# Fitting a helical minibinder to a RapZ C-terminal domain

A binder at this site had to cover a stretch of leucines and aromatic rings while accommodating the charged and polar groups around it. The chemical problem was how to bury nonpolar surface without crowding it or cutting a polar group off from water.

The target was the RapZ C-terminal domain-containing protein from Desulfobulbaceae, possibly just one domain of it, and the minibinder had 93 residues. All structures and effects on binding described here came from a prediction model, with no laboratory test behind them.

Target sequence: MSRDSHKPAGRGEPAATGQPARLPLTLQSFGHKHGPAPAADLVFDARPLPNPYWQEELRPHHGLEPEIAAYVLEHPAGKRFIALHLELLHYYLQLETARANHRDAIAIAVGCTGGRHRSPAVTEALAAALRATELPLQISTRHRDIDKQ

Starting binder: NEEELRRLLSRLLRWFKRVFDELTEGFENGEIDPEELRIMIQQIETAKVVLDRYLDELDDDEESEDLRKQYEERKKEFEKRKKEWLKDLEEEQ

Computed backbone of the complex, before any changes:
């Protein structure tokens, strides 16, 4: 037997040609009480939004569930948060995609206190809205603290 | 290209000015609550980060210098107003 079979390190994203390639964009939710914000190019603060934690029936759920998402995002503050952040993100991402040689990937973090209710809901709403645009993005989401106490 | 980048940055600067003016007027009229103040400040801060980064990457032509000068003036005004607004918010708590 000649040599050990080496599993290649996970295939990294292949070097894109740059031209019309989709720009990887990761949006990650987190809770400030569980550690510092993840490394990111932009960090958004969802703590001004209505907090489901203080509603006993909502507390054990998380921001990916429709009732929790509605509580946060259908409130006037939630609507304003999403609208303003999407307007800004559209400009930012147009700038980044217009510069084909500038970045390999973009990371955006969204935080609230616990990372369970508000920031996952906001993260998914932003991702969904961005996926609906014509921007050449490869979007993924992560929820760092969604299952934590 | 440079022309597309400048166009996008000009649009972002107009957005920055609009949101800043809206916040200023709303705050002076007593129409902005603490949650909205924090959301709008956060938006203007994020636009500032983007403008700071990409305006420095433009060529030194006349159009780009004009855009940078307009931004620097509004950026200084925002920093002053932000301090005042956050101080007022802290005192109301």
């Amino acid at each position: 037997m000649s040599r050990d079979s080496h599993k290649p390190a996970g295939r990294g994203e292949p070097a894109a040609t740059g031209q019309p390639a989709r720009l990887p964009l990761t949006l990650q939710s987190f809770g400030h009480k569980h550690g510092p914000a993840p490394a990111a190019d932009l960090v958004f603060d969802a703590r001004p939004l209505p907090n489901p934690y203080w509603q006993e029936e909502l507390r054990p759920h998380h921001g990916l569930e429709p009732e929790i998402a509605a509580y946060v995002l259908e409130h006037p503050a939630g609507k304003r948060f999403i609208a303003l952040h999407l307007e800004l993100l559209h400009y930012y991402l147009q700038l980044e995609t217009a510069r084909a040689n500038h970045r390999d990937a973009i990371a955006i973090a969204v935080g609230c206190t616990g990372g369970r209710h508000r920031s996952p809901a906001v993260t998914e709403a932003l991702a969904a809205a961005l996926r609906a645009t014509e921007l050449p993005l490869q979007i993924s989401t992560r929820h760092r603290d969604i299952d934590k106490q | 290209n440079e022309e597309e980048l400048r166009r996008l940055l000009s649009r972002l600067l107009r957005w920055f000015k609009r949101v800043f003016d809206e916040l200023t007027e709303g705050f002076e009229n007593g129409e902005i609550d603490p949650e909205e103040l924090r959301i709008m400040i956060q938006q203007i801060e994020t636009a500032k980060v983007v403008l700071d980064r990409y305006l420095d990457e433009l060529d030194d032509d006349e159009e780009s210098e004009d855009l940078r000068k307009q931004y620097e003036e509004r950026k200084k005004e925002f920093e002053k107003r932000k301090k005042e607004w956050l101080k007022d918010l802290e005192e109301e708590q």

Two binder helices formed the interface. The first lay along the target's helical face, around Glu87, Tyr91 and Leu95. The second ran from the target's loop residue Pro48, past strand residues Leu42, Phe44 and Asp45, toward Tyr92 and Arg99. Every swap was made in the binder, and each step was compared with the running best, initially the starting design.

## Step 1: Leu5 to Ile and Glu36 to Ala

Leu5, in the first helix, grazed target Leu95 and Arg99, while Glu36, in the second, formed a salt bridge with target Arg80. The pair scored level with the running best and was not kept. Ile5 settled against target Leu95, Ala98 and Arg99, and Ala36 had no lasting contact. Either the bridge was dispensable or the added packing offset its loss.

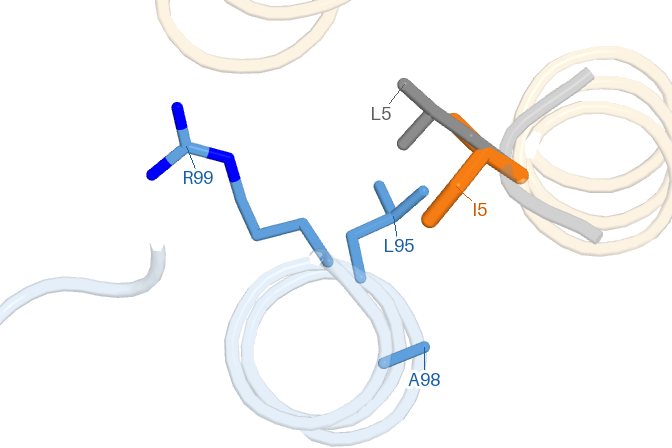
Leu5 to Ile near target Leu95, Ala98 and Arg99, with the old side chain gray, the new one orange and target residues blue. Dashes in these pictures mark polar contacts in a single prediction; a bond that most other predictions lack is treated as absent in the text.

## Step 2: Glu36 to Asp and Ala47 to Leu

Glu36 paired with target Arg80, and Ala47, further along the second helix, only brushed target Leu88. This variant was inferior by the score. Asp36 still touched Arg80 but lost the salt bridge, while Leu47 rested on Leu88. The missing bridge was an incomplete explanation, since the Ala36 variant had also lacked it without falling behind.

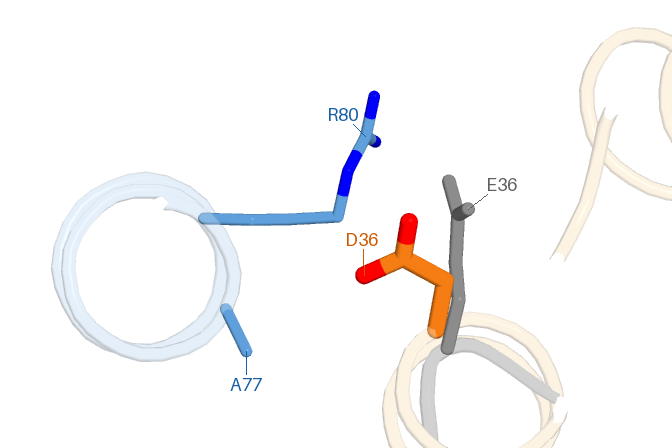
Glu36 to Asp, with target Ala77 and Arg80.

## Step 3: Val50 to Trp

Val50, in the second helix, sat against target Tyr92. By the score, tryptophan was far inferior. Its ring reached target Leu42, Leu88, Tyr92 and Leu95, but binder Glu22, Arg38 and Gln42 lost contacts with target Arg80, Pro48 and Phe44, respectively. The bulky ring probably shifted the binder, gaining local contact at the expense of the wider fit.

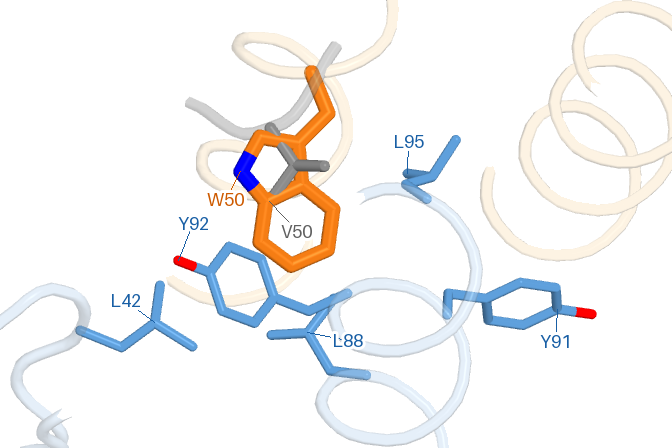
Val50 to Trp among target Leu42, Leu88, Tyr91, Tyr92 and Leu95.

## Step 4: Leu12 to Ile and Met40 to Gln

Leu12, in the first helix, leaned on target Tyr91, and Met40, in the second, skimmed target Arg80 and Leu84. The score was essentially unchanged, so the running best stood. Ile12 kept the tyrosine contact and Gln40 remained only lightly in touch with Arg80, suggesting that both positions had some latitude.

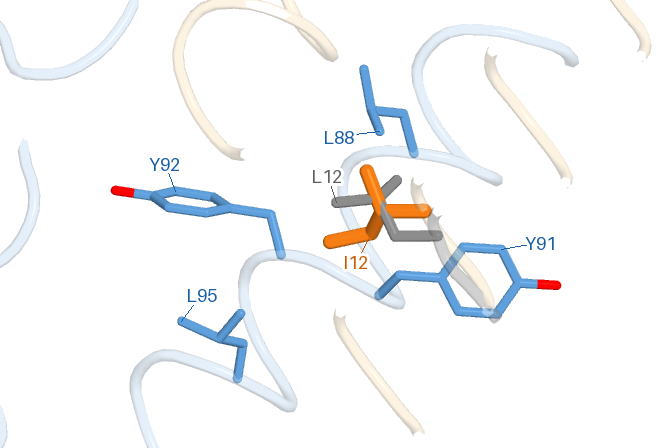
Leu12 to Ile, with target Leu88, Tyr91, Tyr92 and Leu95.

## Step 5: Arg11 to Lys and Leu12 to Ala

These neighbors in the first helix both lay against target Tyr91. Replacing them produced a tie, and neither swap was carried forward. Lys11 made only glancing contact with the ring, but Ala12 still met it. The helix apparently passed close enough for a methyl group to reach.

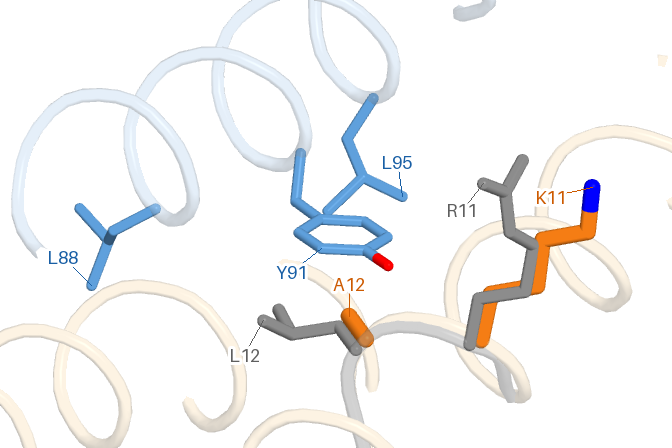
Arg11 to Lys and Leu12 to Ala, with target Leu88, Tyr91 and Leu95.

## Step 6: Ala47 to Leu

Ala47 had made slight contact with target Leu88. On its own, this swap was neither superior nor inferior by the score. Leu47 pressed against Leu88, but binder Trp15 lost that contact and its hydrogen bond to target Glu87, so the gain may have been cancelled. The tie suggested that the setback in step 2 involved Asp36, alone or in combination with Leu47.

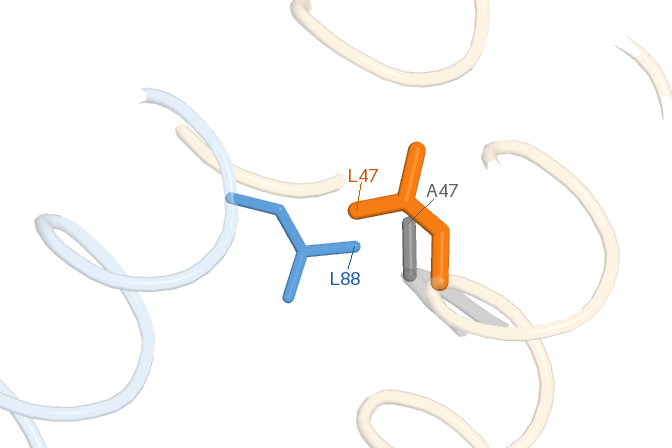
Ala47 to Leu beside target Leu88.

## Step 7: Ile39 to Arg and Gln42 to Met

In the second helix, Ile39 nestled against target Pro48 and Phe81. Gln42 touched target Phe44 and Asp45, and hydrogen-bonded to the Asp45 backbone and to His85. The score placed the variant far below the running best, and the model found no reliable binding arrangement. Arginine brought charge to a nonpolar patch, and methionine could not reproduce the amide's hydrogen bonds. Either change might have been responsible.

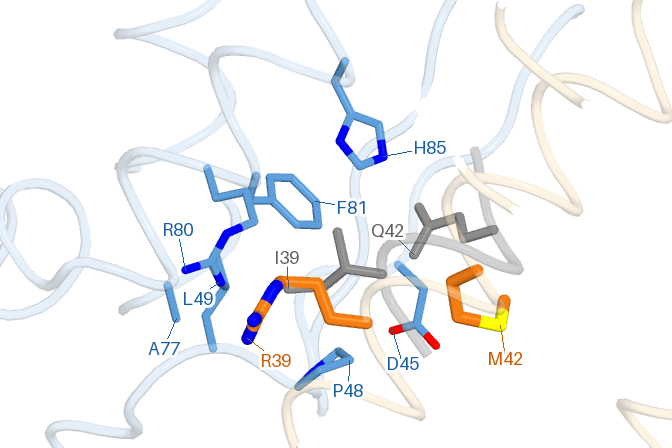
Ile39 to Arg and Gln42 to Met, with target Asp45, Pro48, Leu49, Ala77, Arg80, Phe81 and His85.

## Step 8: Glu35 to Ile

Glu35, early in the second helix, rested on target Pro48. Isoleucine scored about the same and was set aside. It kept the proline contact, although binder Ile39 lost its own. The acid group seemed unnecessary for touching this loop.

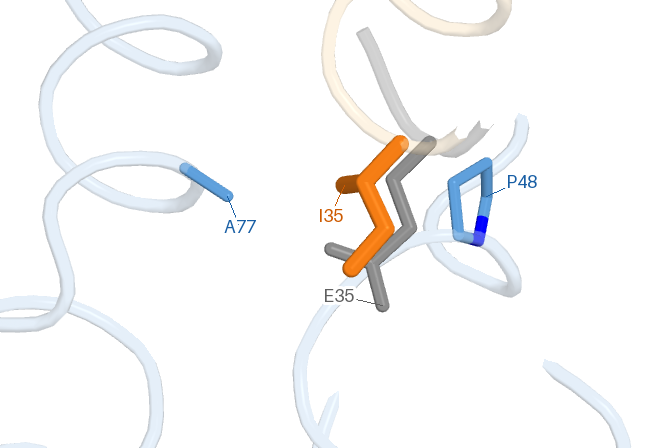
Glu35 to Ile near target Pro48 and Ala77.

## Step 9: Leu12 to Ala

Leu12 contacted target Tyr91, and here it was shortened without a companion swap. The score did not separate the variant from the running best. Ala12 again reached the ring, which supported the inference that leucine's extra bulk contributed little to predicted binding.

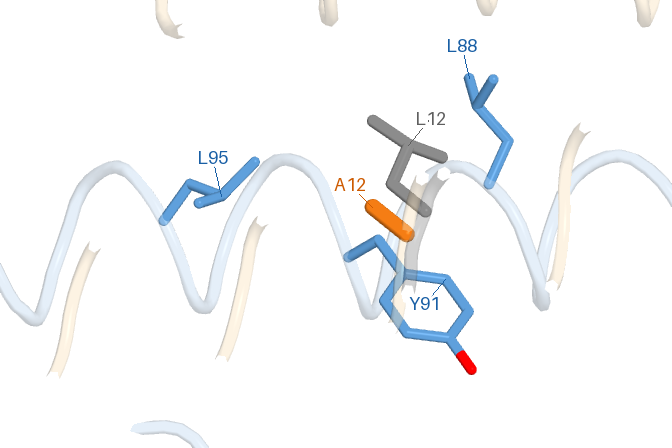
Leu12 to Ala, with target Leu88, Tyr91 and Leu95.

## Step 10: Asn1 to Asp

Asn1, at the binder's loop-like terminus, had faint contact with target Ala98. The result was another draw. Asp1 formed no persistent contact, and its new charge probably remained in solvent.

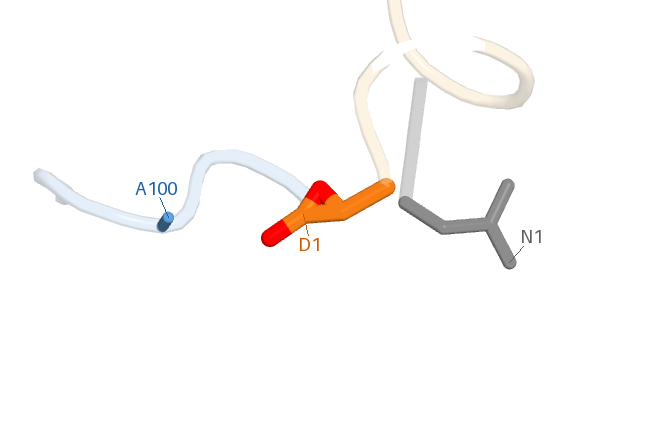
Asn1 to Asp, with target Ala100.

## Step 11: Arg11 to Leu and Arg53 to Ile

Arg11 lay on target Tyr91, while Arg53, in the second helix, stood near the similarly charged target Arg103. This combination proved far inferior by the score. No trustworthy bound structure emerged, even though a possible repulsion had been removed. Trading two charges for hydrophobic groups may have disturbed the binder's surface pattern, but the contacts could not explain the loss or assign it to either swap.

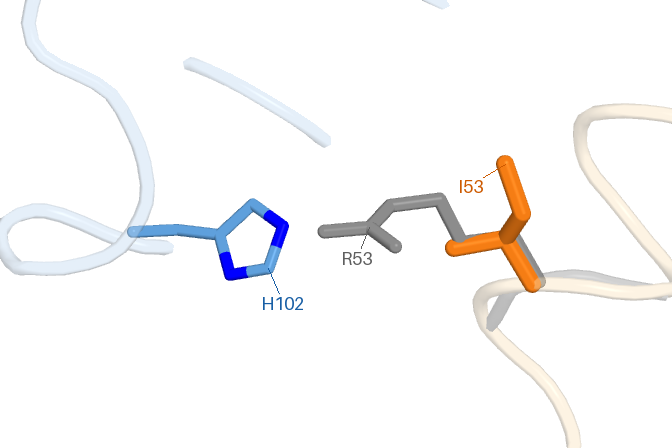
Arg53 to Ile near target His102, with the variant laid onto the earlier design's pose.

## Step 12: Glu35 to Met

Glu35 had touched only Pro48 on the target. Methionine left the score about where it was, and the running best stayed. The flexible side chain reached target Ala77 as well as Pro48. As with isoleucine, a more hydrophobic residue at this edge seemed to offer no net advantage.

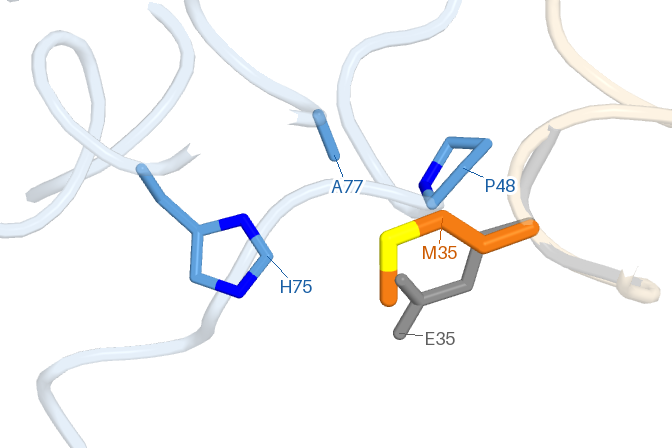
Glu35 to Met, with target Pro48, His75 and Ala77.

## Step 13: Val50 to Glu

Val50 provided a small nonpolar contact with target Tyr92. The glutamate variant was inferior by a wide margin, and the model could not place it with confidence. Burying a carboxylate among leucines and a tyrosine would probably cost it its surrounding water with little in return. Together with the tryptophan result, this pointed to limits on both charge and size.

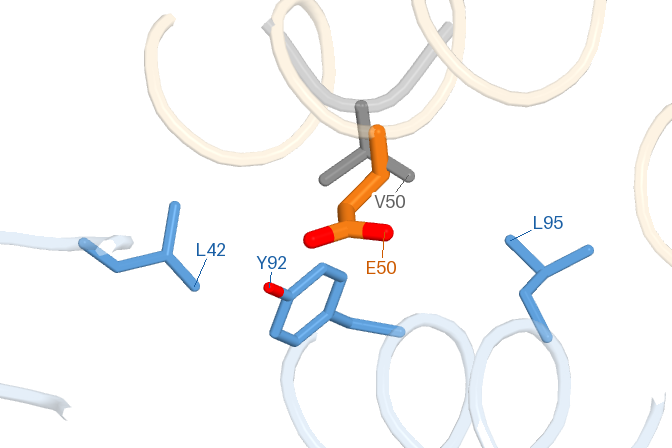
Val50 to Glu near target Leu42, Tyr92 and Leu95, with the variant laid onto the earlier design's pose.

## Step 14: Leu8 to Ile and Arg11 to Glu

In the first helix, Leu8 met target Gln94 and Leu95, and Arg11 met target Tyr91. The pair was superior by the score and became the running best. Ile8 and Glu11 kept the same partners, and binder Arg18 gained a salt bridge to target Glu87. That bridge had also appeared in level and inferior variants, so it could not explain the gain by itself. A subtly better fit or charge balance was possible, but neither swap could be credited separately.

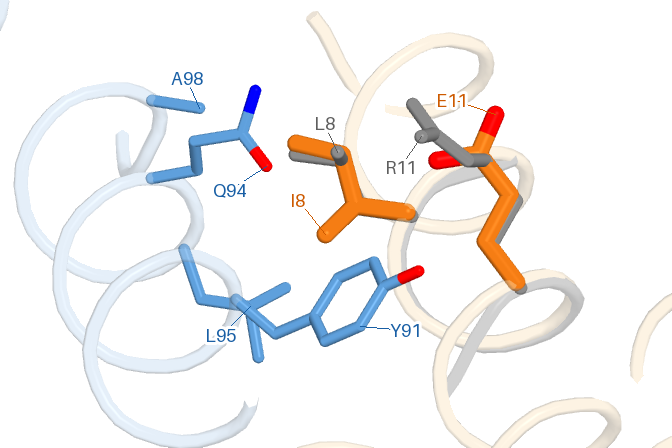
Leu8 to Ile and Arg11 to Glu, with target Tyr91, Gln94, Leu95 and Ala98.

## Step 15: Glu4 to Ile and Val50 to Ile

In the running best, Glu4 of the first helix touched target Ala98, and Val50 still met target Tyr92. The variant scored on a par with it and was not adopted. Ile4 only grazed Ala98, while Ile50 preserved the tyrosine contact. Position 50 appeared to tolerate a slightly larger residue that remained branched and nonpolar.

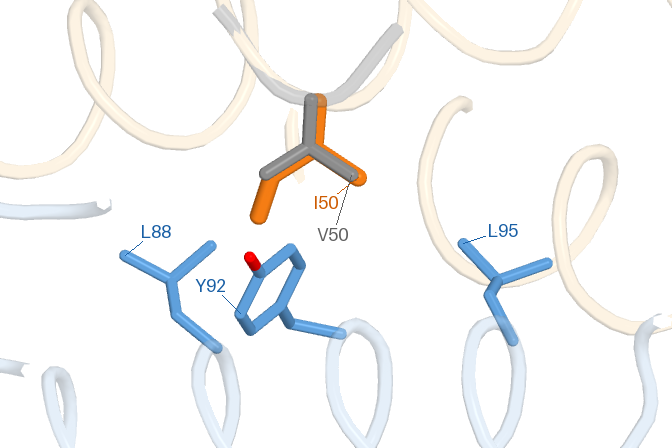
Val50 to Ile, with target Leu88, Tyr92 and Leu95.

## Step 16: Arg18 to Glu and Glu36 to Arg

Arg18, in the first helix, formed a salt bridge with target Glu87, as Glu36 did with target Arg80. Reversing both charges gave an inferior score. Glu18 had no stable partner, and Arg36 sat close to the positive Arg80. Replacing attraction with repulsion was a plausible cause, although the two effects could not be separated.

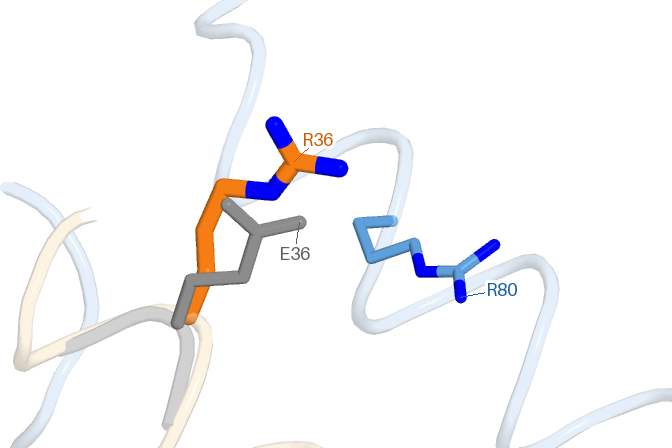
Glu36 to Arg beside target Arg80.

## Step 17: Gln43 to Val

Gln43, in the second helix, lay against target Leu84 and His85 and hydrogen-bonded to the histidine. Valine was superior by the score and was carried into the running best. It gave up the hydrogen bond but kept both neighbors and added target Leu88, while binder Val19 gained contact with Leu84. A compact hydrocarbon probably suited this leucine-lined spot better than an amide, whose hydrogen bond may not have repaid the cost of burial.

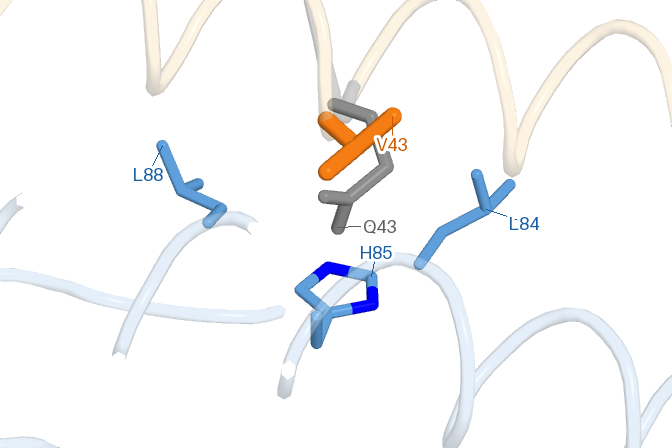
Gln43 to Val among target Leu84, His85 and Leu88.

## Step 18: Glu4 to Asp

Glu4 rested against target Ala98. Shortening it made no clear difference to the score, and glutamate stayed. Asp4 made no consistent contact. Like the Ile4 variant, it suggested that this peripheral interaction mattered little.

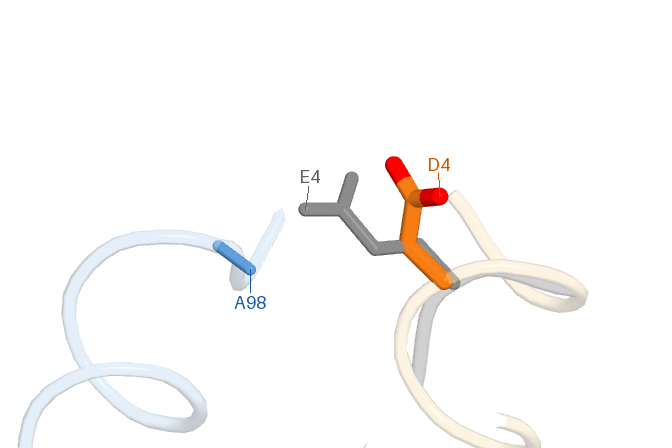
Glu4 to Asp near target Ala98.

## The resulting design

The overall best came from step 17 and carried Leu8 to Ile, Arg11 to Glu and Gln43 to Val. It was superior to the start by the score, and its interface was predicted with confidence.

Final binder: NEEELRRILSELLRWFKRVFDELTEGFENGEIDPEELRIMIQVIETAKVVLDRYLDELDDDEESEDLRKQYEERKKEFEKRKKEWLKDLEEEQ

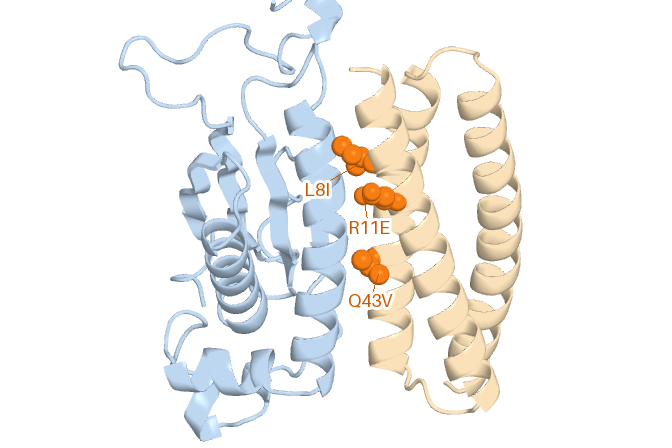
The whole final complex, with the target pale blue, the binder pale orange and side chains that differ from the start shown as orange spheres.

## What this target wants from a binder

The predictions favored compact nonpolar side chains at the center of the second helix: valine at binder position 43 against target Leu84, His85 and Leu88, and valine or isoleucine at 50 against target Tyr92. They also supported keeping binder Ile39 on target Pro48 and Phe81, and Gln42 for its hydrogen bonds to target Asp45 and His85, although these two were only changed together.

On the first helix, Ile8 and Glu11 were favored as a pair, facing target Gln94, Leu95 and Tyr91. Binder Trp15, Thr46 and Tyr54 covered more of the hydrophobic face, and Glu22 and Glu57 paired with target Arg80 and Arg99, but none of these was varied. Binder positions 1, 4, 12, 35 and 47 accepted the alternatives tried, at least in some combinations, without clear benefit.

The predictions argued against a large ring or an acid at binder position 50, against reversing the charges at 18 and 36 together, and against making both 11 and 53 hydrophobic. Glutamate remained the safest choice at 36, opposite target Arg80. Added contact alone did not ensure stronger predicted binding, and the clearest single gain came from a smaller side chain that matched its nonpolar surroundings.